User: The target is the phosphohistidine phosphatase SixA from Acidithiobacillus: MEILLIRHAEAEDARAPGGDRERALTERGRRDAALVAASLRVLLPTGPVGLWYSPLRRTRETAEYIQQALPLEVSEPHEAIAEGDLEALEHHWEGLGRQPAAAIVVGHQPHLARWIETLTGTLVGVPKASVTCLRRAGARQRGELLAHLRTEVLERLCRRG

The starting design is a 63-residue minibinder: MQVTIYYDPDSRRFLPYPRPSPGESKEEFKRKARRFRRNFKEIAERMTEEVRRLDEEDDSASQ

Co-folded model of the target and the binder:
């Protein structure tokens, strides 16, 4: 199974009405989320794709661009992503009747950098709207880092306006 | 190991730029860098094909 780890796009600062959980994407964040969504067609393997996202507004809104751009077998929030609980997310995947060819995860720092290190042994910075692609054979096995892409690279995969 | 990927417009390729992390041994870095270059190749080919396809569409649209 391939795993694509996406940090949510740029969001309003912590002073936004409704508190941290309700911080919305900025205008730049929406443009970057659309860029991420458009680039995924090139990055995904052939086969069924699932999307899991943190329930926070900024991760949900980022995921909505992906939902609109791709045919997904499943698309749902999961609290483990907000909590940084990789083991709980992996247990969720193990409980599926059929594993997807790829799982897309929209989440947060510092959890995503920790997960990338745990899964691949590679330490990377994780900018907003970045896409990290990895492959693993099964739960609790080490994976291989396939790519780590920032918005500058993602822009090359999409038609210039 | 730290990794940056960039697009080179001259070669029209996506190039990996792995760099050692602070405190990483030379041998450990070299091993990780070789593994990453091998694993990146398939995605890099798909990305290169897409850029070429977009360029061809632009050329056709200008005719």
């Amino acid at each position: 199974m391939e795993i694509l780890l996406i940090r949510h796009a740029e969001a309003e600062d912590a002073r936004a009405p409704g508190g941290d959980r309700e911080r919305a994407l900025t205008e730049r964040g929406r443009r970057d989320a659309a860029l991420v969504a458009a680039s995924l067609r090139v990055l995904l393997p052939t086969g069924p794709v699932g999307l899991w996202y943190s329930p926070l507004r900024r991760t949900r809104e980022t995921a909505e661009y992906i939902q609109q751009a791709l045919p997904l077998e499943v698309s749902e929030p999961h609290e483990a992503i907000a909590e940084g609980d990789l083991e709980a997310l992996e247990h969720h995947w193990e409980g599926l009747g059929r594993q997807p060819a790829a799982a897309i995860v929209v989440g947060h720092q510092p959890h995503l950098a920790r997960w990338i290190e745990t899964l691949t042994g590679t330490l990377v910075g994780v900018p907003k709207a970045s896409v990290t692609c990895l492959r693993r054979a099964g739960a609790r096995q080490r994976g291989e880092l396939l790519a780590h892409l920032r918005t500058e690279v993602l822009e090359r995969l999409c038609r210039r306006g | 190991m730290q990794v940056t990927i960039y697009y080179d417009p001259d070669s029209r390729r996506f190039l990996p730029y792995p760099r050692p992390s602070p405190g990483e041994s030379k041998e450990e870095f070299k091993r990780k860098a070789r593994r990453f270059r091998r694993n990146f190749k398939e995605i890099a080919e798909r990305m290169t094909e897409e850029v070429r396809r977009l360029d061809e569409e632009d050329d056709s649209a200008s005719q």

How does it sit on the target?

Model: Every structure and binding effect here is inferred by computation, not observed. The binder's helix supplies most contacts. Its Phe36, Asn39, Phe40 and Ile43 lie along the target strand spanning Glu144 to Leu149, and its Arg35 forms a salt bridge with target Glu144. Further along, binder Arg46, Met47, Glu50, Val51 and Leu54 cover the target's Val42, Leu43 and Arg156 to Arg159. From the binder's strands, Ile5 meets target Ala147 and Leu149, while Tyr7 and Phe14 rest against target Arg156.

User: Is the variant with Ile5Phe, Glu42Gln and Met47Ile an upgrade or a downgrade for binding?

Model: A large predicted downgrade, with no reliable bound pose. Binder Ile5 and Met47 normally share target Leu149, while binder Glu42 only grazes target Arg135. A bulkier ring or a branched replacement for methionine may fit that hydrophobic patch poorly, but the mutations cannot be separated. The starting design remains the incumbent.

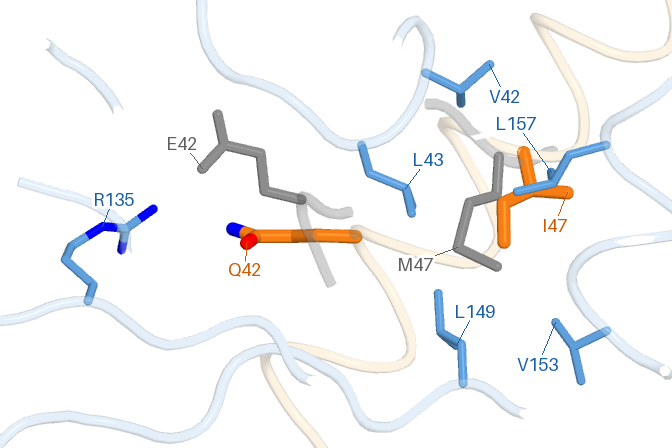
Met47Ile and Glu42Gln overlaid on the earlier pose, with old side chains gray, new ones orange and target residues, including Leu43, Arg135 and Leu149, blue. Only one of the repeated predictions is pictured each time, with dashes for its possible hydrogen bonds; the text goes by what most predictions agree on, which may be fewer bonds.

User: In your opinion, does Leu54Lys push affinity up or down?

Model: Up, by prediction. The leucine packs against target Cys158 and Arg159, whereas lysine hydrogen-bonds to the backbone of target Leu157 and Cys158. Its amine plausibly suits the carbonyls exposed where that helix ends. Although binder Asp58 loses a salt bridge with target Arg159, this variant becomes the incumbent.

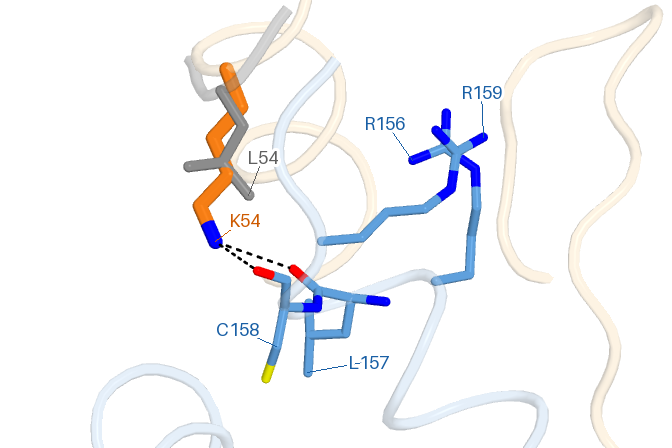
Leu54Lys beside target Arg156, Leu157, Cys158 and Arg159.

User: Do Thr4Trp, Arg46Leu and Lys54Ile favour binding or disfavour it?

Model: They are predicted to disfavour it strongly, leaving no convincing placement. Binder Thr4 has no steady contact, but Arg46 donates hydrogen bonds to the backbone of target Val42 and Leu43. Aliphatic side chains can replace neither those nor the bonds from binder Lys54, which may explain the loss.

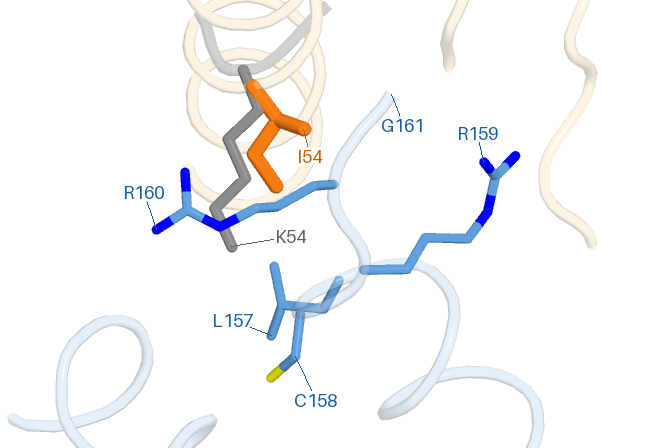
Lys54Ile overlaid on the earlier pose, near target Leu157 to Gly161.

User: Would you expect Tyr6Arg, Lys54Met and Asp58Asn to destabilise the complex?

Model: No, predicted stability stays about the same, so the incumbent stands. Binder Met54 trades hydrogen bonds for packing against target Cys158 and Arg159, binder residue 58 lets go of target Gly161, and residue 6 still only brushes target Val153. The new packing may offset the lost bonds.

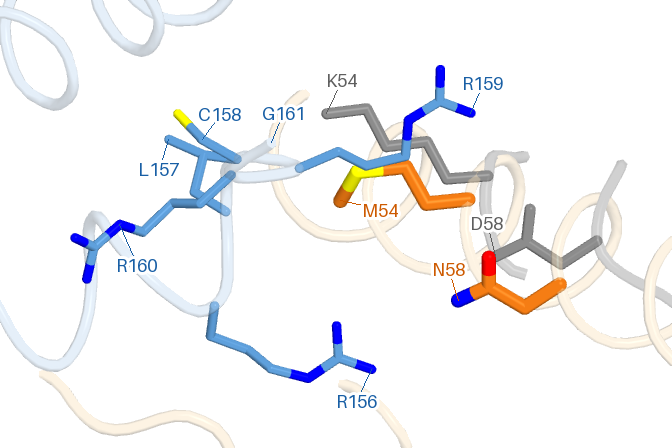
Lys54Met and Asp58Asn with target Arg156 to Gly161.

User: Suppose Phe40Trp is introduced. What happens to binding?

Model: It is predicted to weaken sharply. Binder Phe40 sits against target Ala147, and with tryptophan no dependable pose emerges. The larger ring may not fit among its present neighbours.

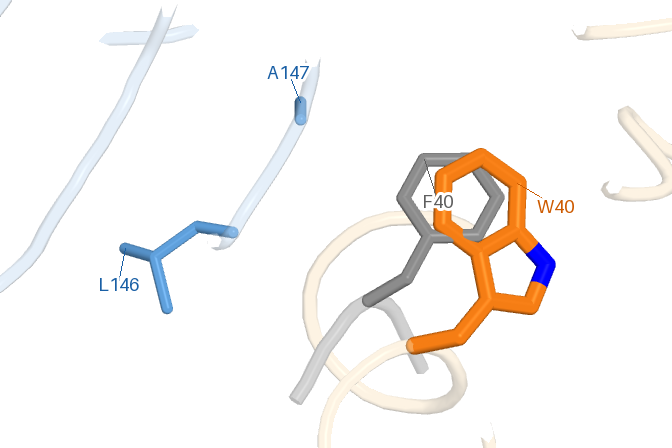
Phe40Trp superimposed on the earlier pose, by target Leu146 and Ala147.

User: Is Gln2Leu an upgrade over the incumbent?

Model: No, it is a large predicted downgrade, and the binder cannot be placed with confidence. Its Gln2 only skims target Leu123, so the contacts do not explain a loss this big.

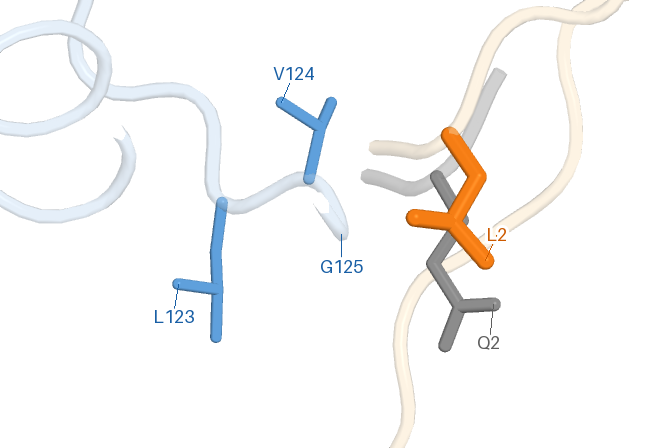
Gln2Leu near target Leu123, Val124 and Gly125.

User: Do Val3Tyr, Tyr7Leu and Phe40Leu amount to an upgrade or a downgrade?

Model: A steep downgrade in predicted binding, with no settled pose. Binder Tyr7 both packs against and hydrogen-bonds to target Arg156, binder Phe40 covers target Ala147, and binder Val3 is peripheral. Removing both aromatic rings is a plausible cause, though no mutation is isolated.

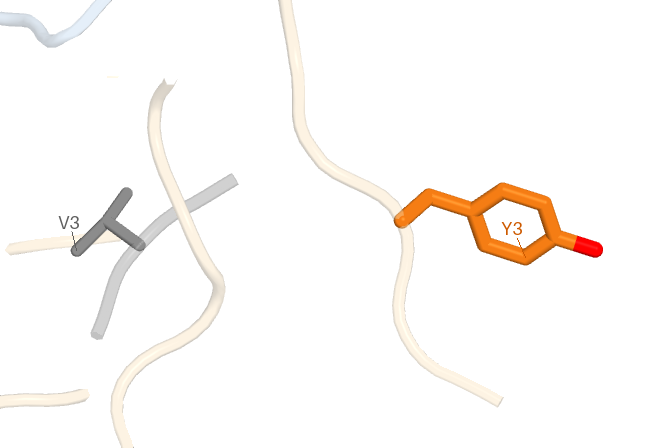
Val3Tyr overlaid on the earlier pose, with no target residue close enough to draw.

User: Which way does Asp58Leu push affinity?

Model: Neither way, the prediction suggests. Aspartate touches target Gly161 and hydrogen-bonds to its backbone, while leucine lies against target Arg160 and Gly161. This end of the target seems to accept either chemistry, and the mutation is not kept.

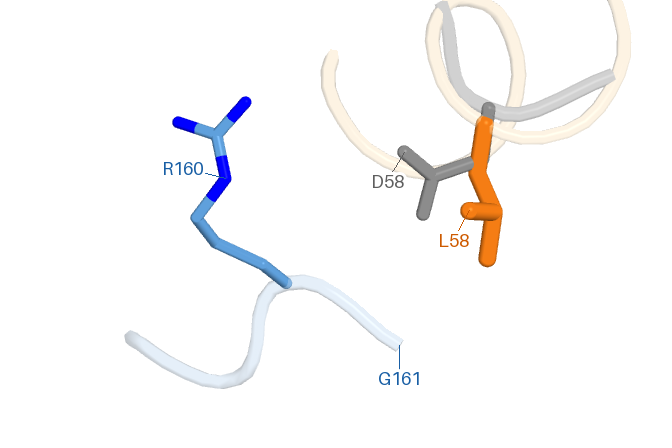
Asp58Leu beside target Arg160 and Gly161.

User: Is binding favoured or disfavoured by Gln2Leu, Arg35Leu and Phe40Leu?

Model: Heavily disfavoured in the prediction, which finds no trustworthy pose. Leucine cannot keep binder Arg35's salt bridge to target Glu144, and it offers target Ala147 less surface than phenylalanine does. However, Gln2Leu alone already fares badly, so the other mutations need not be responsible.

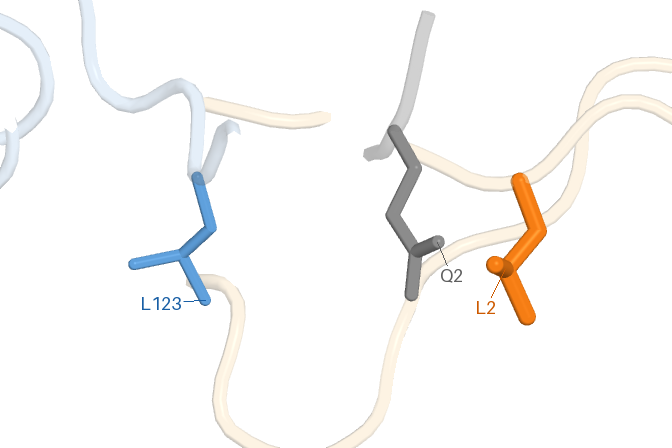
Gln2Leu superimposed on the earlier pose, next to target Leu123.

User: Would you expect Val51Leu to destabilise the complex?

Model: Yes, the modelled complex is less stable. Valine nestles against target Arg156 and Leu157, whereas leucine keeps only a glancing contact with that arginine, suggesting that its longer shape fits poorly. A new salt bridge from binder Arg46 to target Glu2 does not make up the difference.

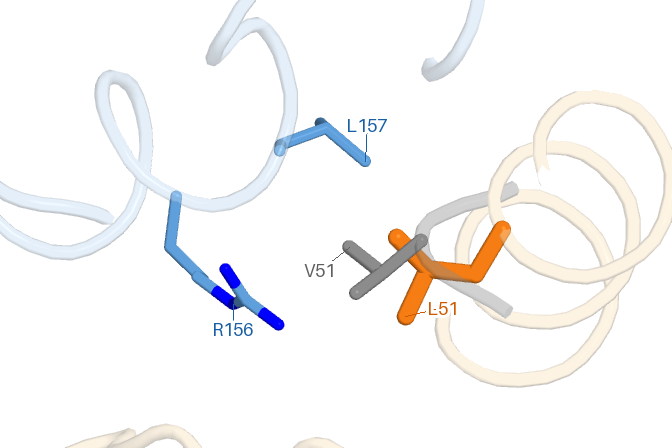
Val51Leu with target Arg156 and Leu157.

User: Suppose the mutation is Val51Ser instead. What happens to binding?

Model: It is expected to weaken greatly, and no clear pose remains. Serine probably gives up valine's packing against target Arg156 and Leu157 while putting a hydroxyl in a largely nonpolar spot.

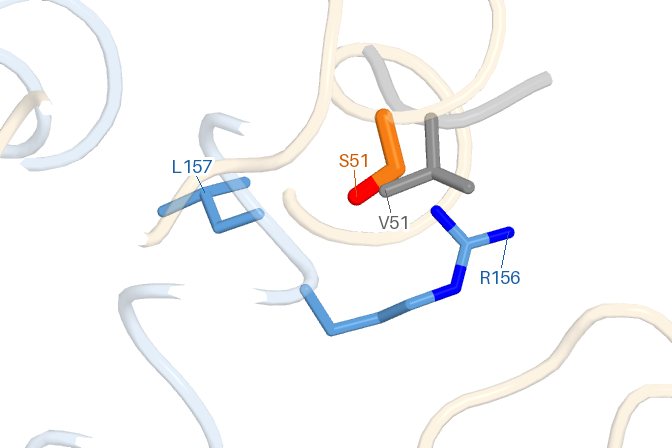
Val51Ser overlaid on the earlier pose, by target Arg156 and Leu157.

User: Is Arg46Trp an upgrade over the incumbent?

Model: No, a major predicted downgrade, without a credible bound arrangement. Arginine reaches the backbone of target Val42 and Leu43 with a flexible chain and several hydrogen-bond donors. A rigid indole probably cannot reproduce that geometry.

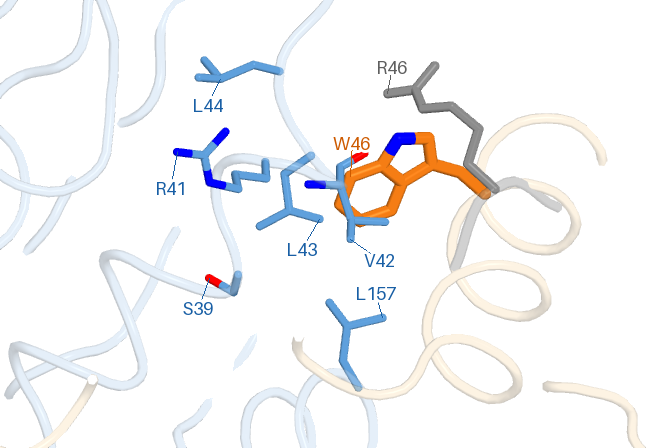
Arg46Trp placed on the earlier pose, near target Val42, Leu43 and Leu44.

User: Is the variant with Asn39Ser, Phe40Trp and Ile43Leu an upgrade or a downgrade?

Model: A predicted upgrade, and all three mutations join Lys54 in the incumbent. Binder residue 39 moves its hydrogen bond from target Glu144 to the backbone of target Leu145. Binder Trp40 covers target Leu146 as well as Ala147. Binder residue 43 shifts from target Ala147 to Leu146 while still touching the target's Leu43 and Cys133. Binder Arg35 loses its salt bridge.

Phe40Trp fares badly alone, so context matters. The smaller serine and reshaped leucine may make room for the ring.

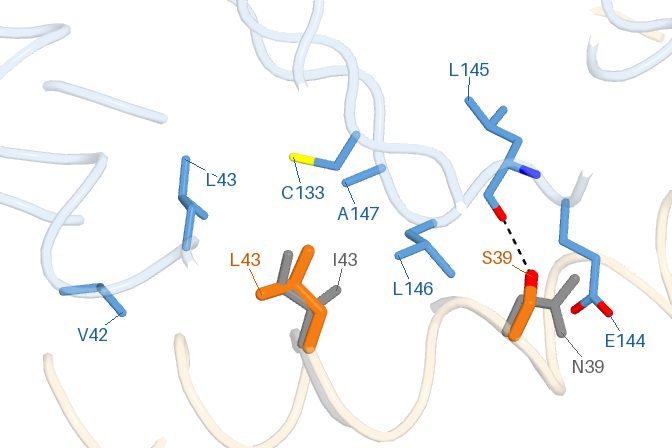
Ile43Leu and Asn39Ser with target Leu43, Cys133 and Glu144 to Ala147.

User: Do you think Ser11Ala, Lys54Ser and Ser60Glu push affinity up or down?

Model: Far down, as computed, with the pose left uncertain. Binder Ser11 and Ser60 make no lasting contact, and serine is probably too short to reach the target backbone as binder Lys54 does. That is the only evident loss, but it may not account for the result.

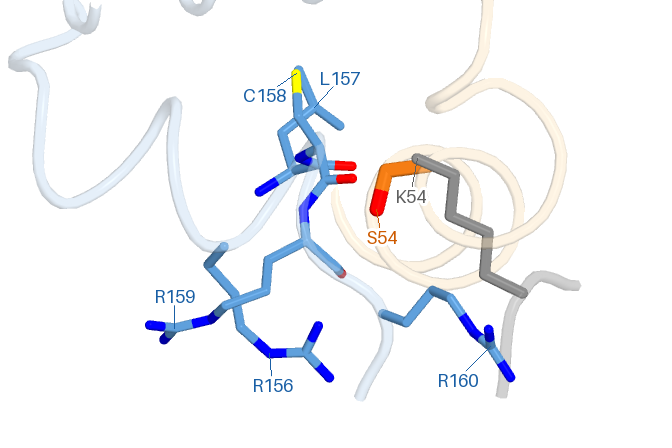
Lys54Ser overlaid on the earlier pose, near target Arg156 to Arg160.

User: Do Pro16Ala, Lys30Arg and Glu50His favour binding or disfavour it?

Model: They favour it in the prediction, and this variant becomes the incumbent. Binder His50 lies against target Val42 and Leu157 just as glutamate does, while binder residues 16 and 30 have no steady contact before or after. Binder Arg35 regains its salt bridge with target Glu144, and binder Phe36 loses touch with target Leu146. A mostly neutral ring may suit the nonpolar patch better than a carboxylate, but the credit belongs to the set.

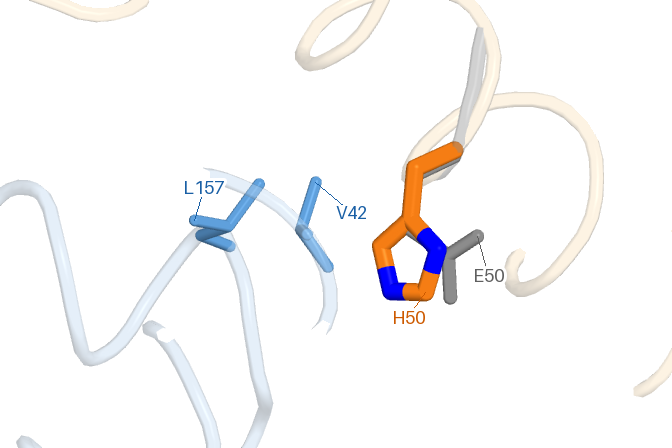
Glu50His beside target Val42 and Leu157.

User: Would you expect Val3Ile, Glu42Gly and Lys54Ser to destabilise the complex?

Model: No, computed stability is about level, and none is carried forward. Binder Ile3 settles against target Thr122, binder residue 42 loses a faint contact with target Arg135, and binder Ser54 gives up the hydrogen bond to target Cys158. That bond therefore seems dispensable here, perhaps because the new packing compensates.

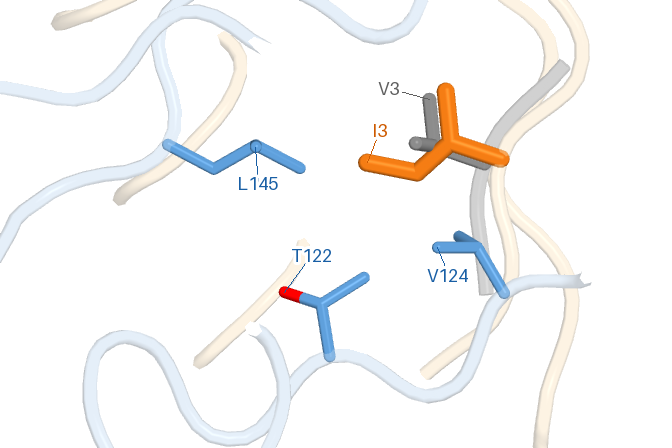
Val3Ile with target Thr122, Val124 and Leu145.

User: Suppose Lys32Gln, Val51Ala and Lys54Arg are introduced. How does binding respond?

Model: Little change is predicted, so the incumbent stays. Binder Ala51 loses most of valine's packing, while Arg54 keeps the backbone hydrogen bond to target Cys158 and also leans against that residue. Binder residue 32 remains marginal. The gain and loss may cancel.

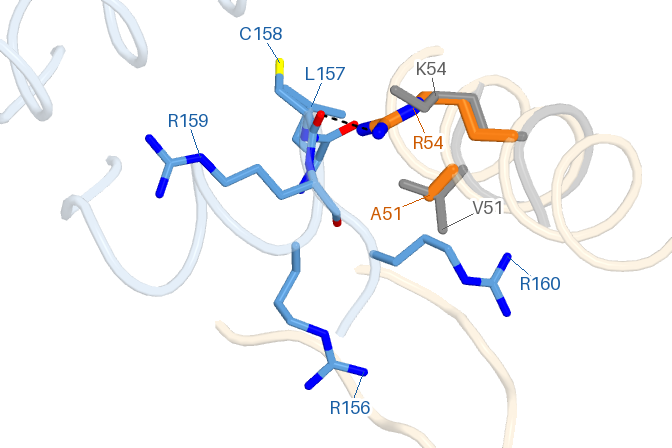
Lys54Arg and Val51Ala beside target Arg156 to Arg160.

User: Is the variant with Val3Met, Ile5Met and Leu43Ala an upgrade over the incumbent?

Model: No, it is a severe predicted downgrade with no well-defined pose. Binder Val3 hardly engages, but Ile5 spans target Ala147 to Leu149, and binder Leu43 meets the target's Leu43, Cys133 and Leu146. Alanine may leave a cavity, and flexible methionine may pack less snugly than isoleucine.

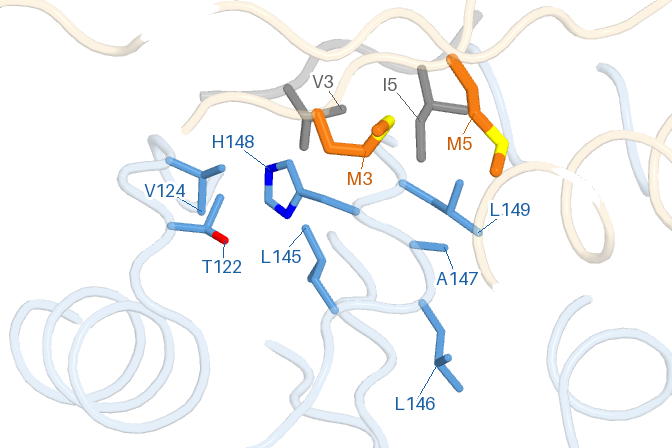
Ile5Met and Val3Met overlaid on the earlier pose, near target Thr122, Val124 and Leu145 to Leu149.

User: Which design is best overall?

Model: The one carrying Pro16Ala, Lys30Arg, Asn39Ser, Phe40Trp, Ile43Leu, Glu50His and Leu54Lys: MQVTIYYDPDSRRFLAYPRPSPGESKEEFRRKARRFRRSWKELAERMTEHVRRKDEEDDSASQ

It is predicted to bind far better than the starting design, with a confidently modelled interface.

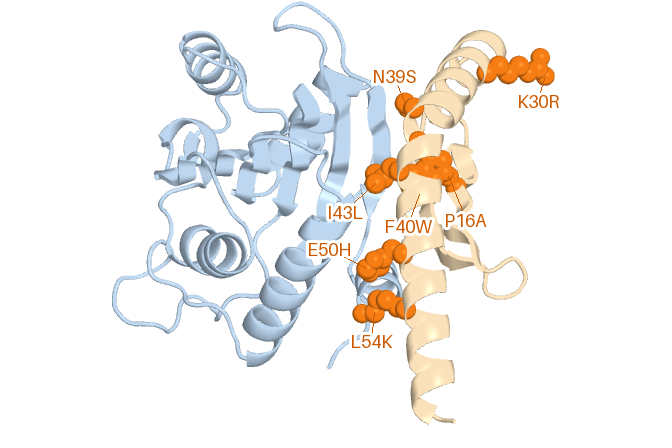
The final complex, with the target pale blue, the binder pale orange and side chains that differ from the start as orange spheres.

User: What does this target want from a binder?

Model: The predictions favour a closely fitted hydrophobic centre. Binder Ile5, Phe36, Trp40 and Leu43 cover the target strand from Leu145 to Leu149, with tryptophan favoured only in the company of binder Ser39 and Leu43. Binder Phe14, Met47, His50 and Val51 gather around target Leu157, and a compact nonpolar side chain appears to suit position 51.

Around that centre, they favour polar partners. Binder Ser39 and Arg46 hydrogen-bond to the target backbone, binder Arg35 pairs with target Glu144, and binder Tyr7 and Asp55 engage target Arg156. At binder position 54, lysine is preferred to leucine, although methionine, arginine and serine each appear in a variant that holds level. Position 58 seems tolerant.

The predictions argue against leucine or serine at binder position 51, tryptophan at 46, enlarging residue 40 on its own and, for unclear reasons, leucine at 2. Replacing binder Ile5, Tyr7 or Met47, or shrinking binder Leu43, also looks risky, though that evidence comes only from combined mutations.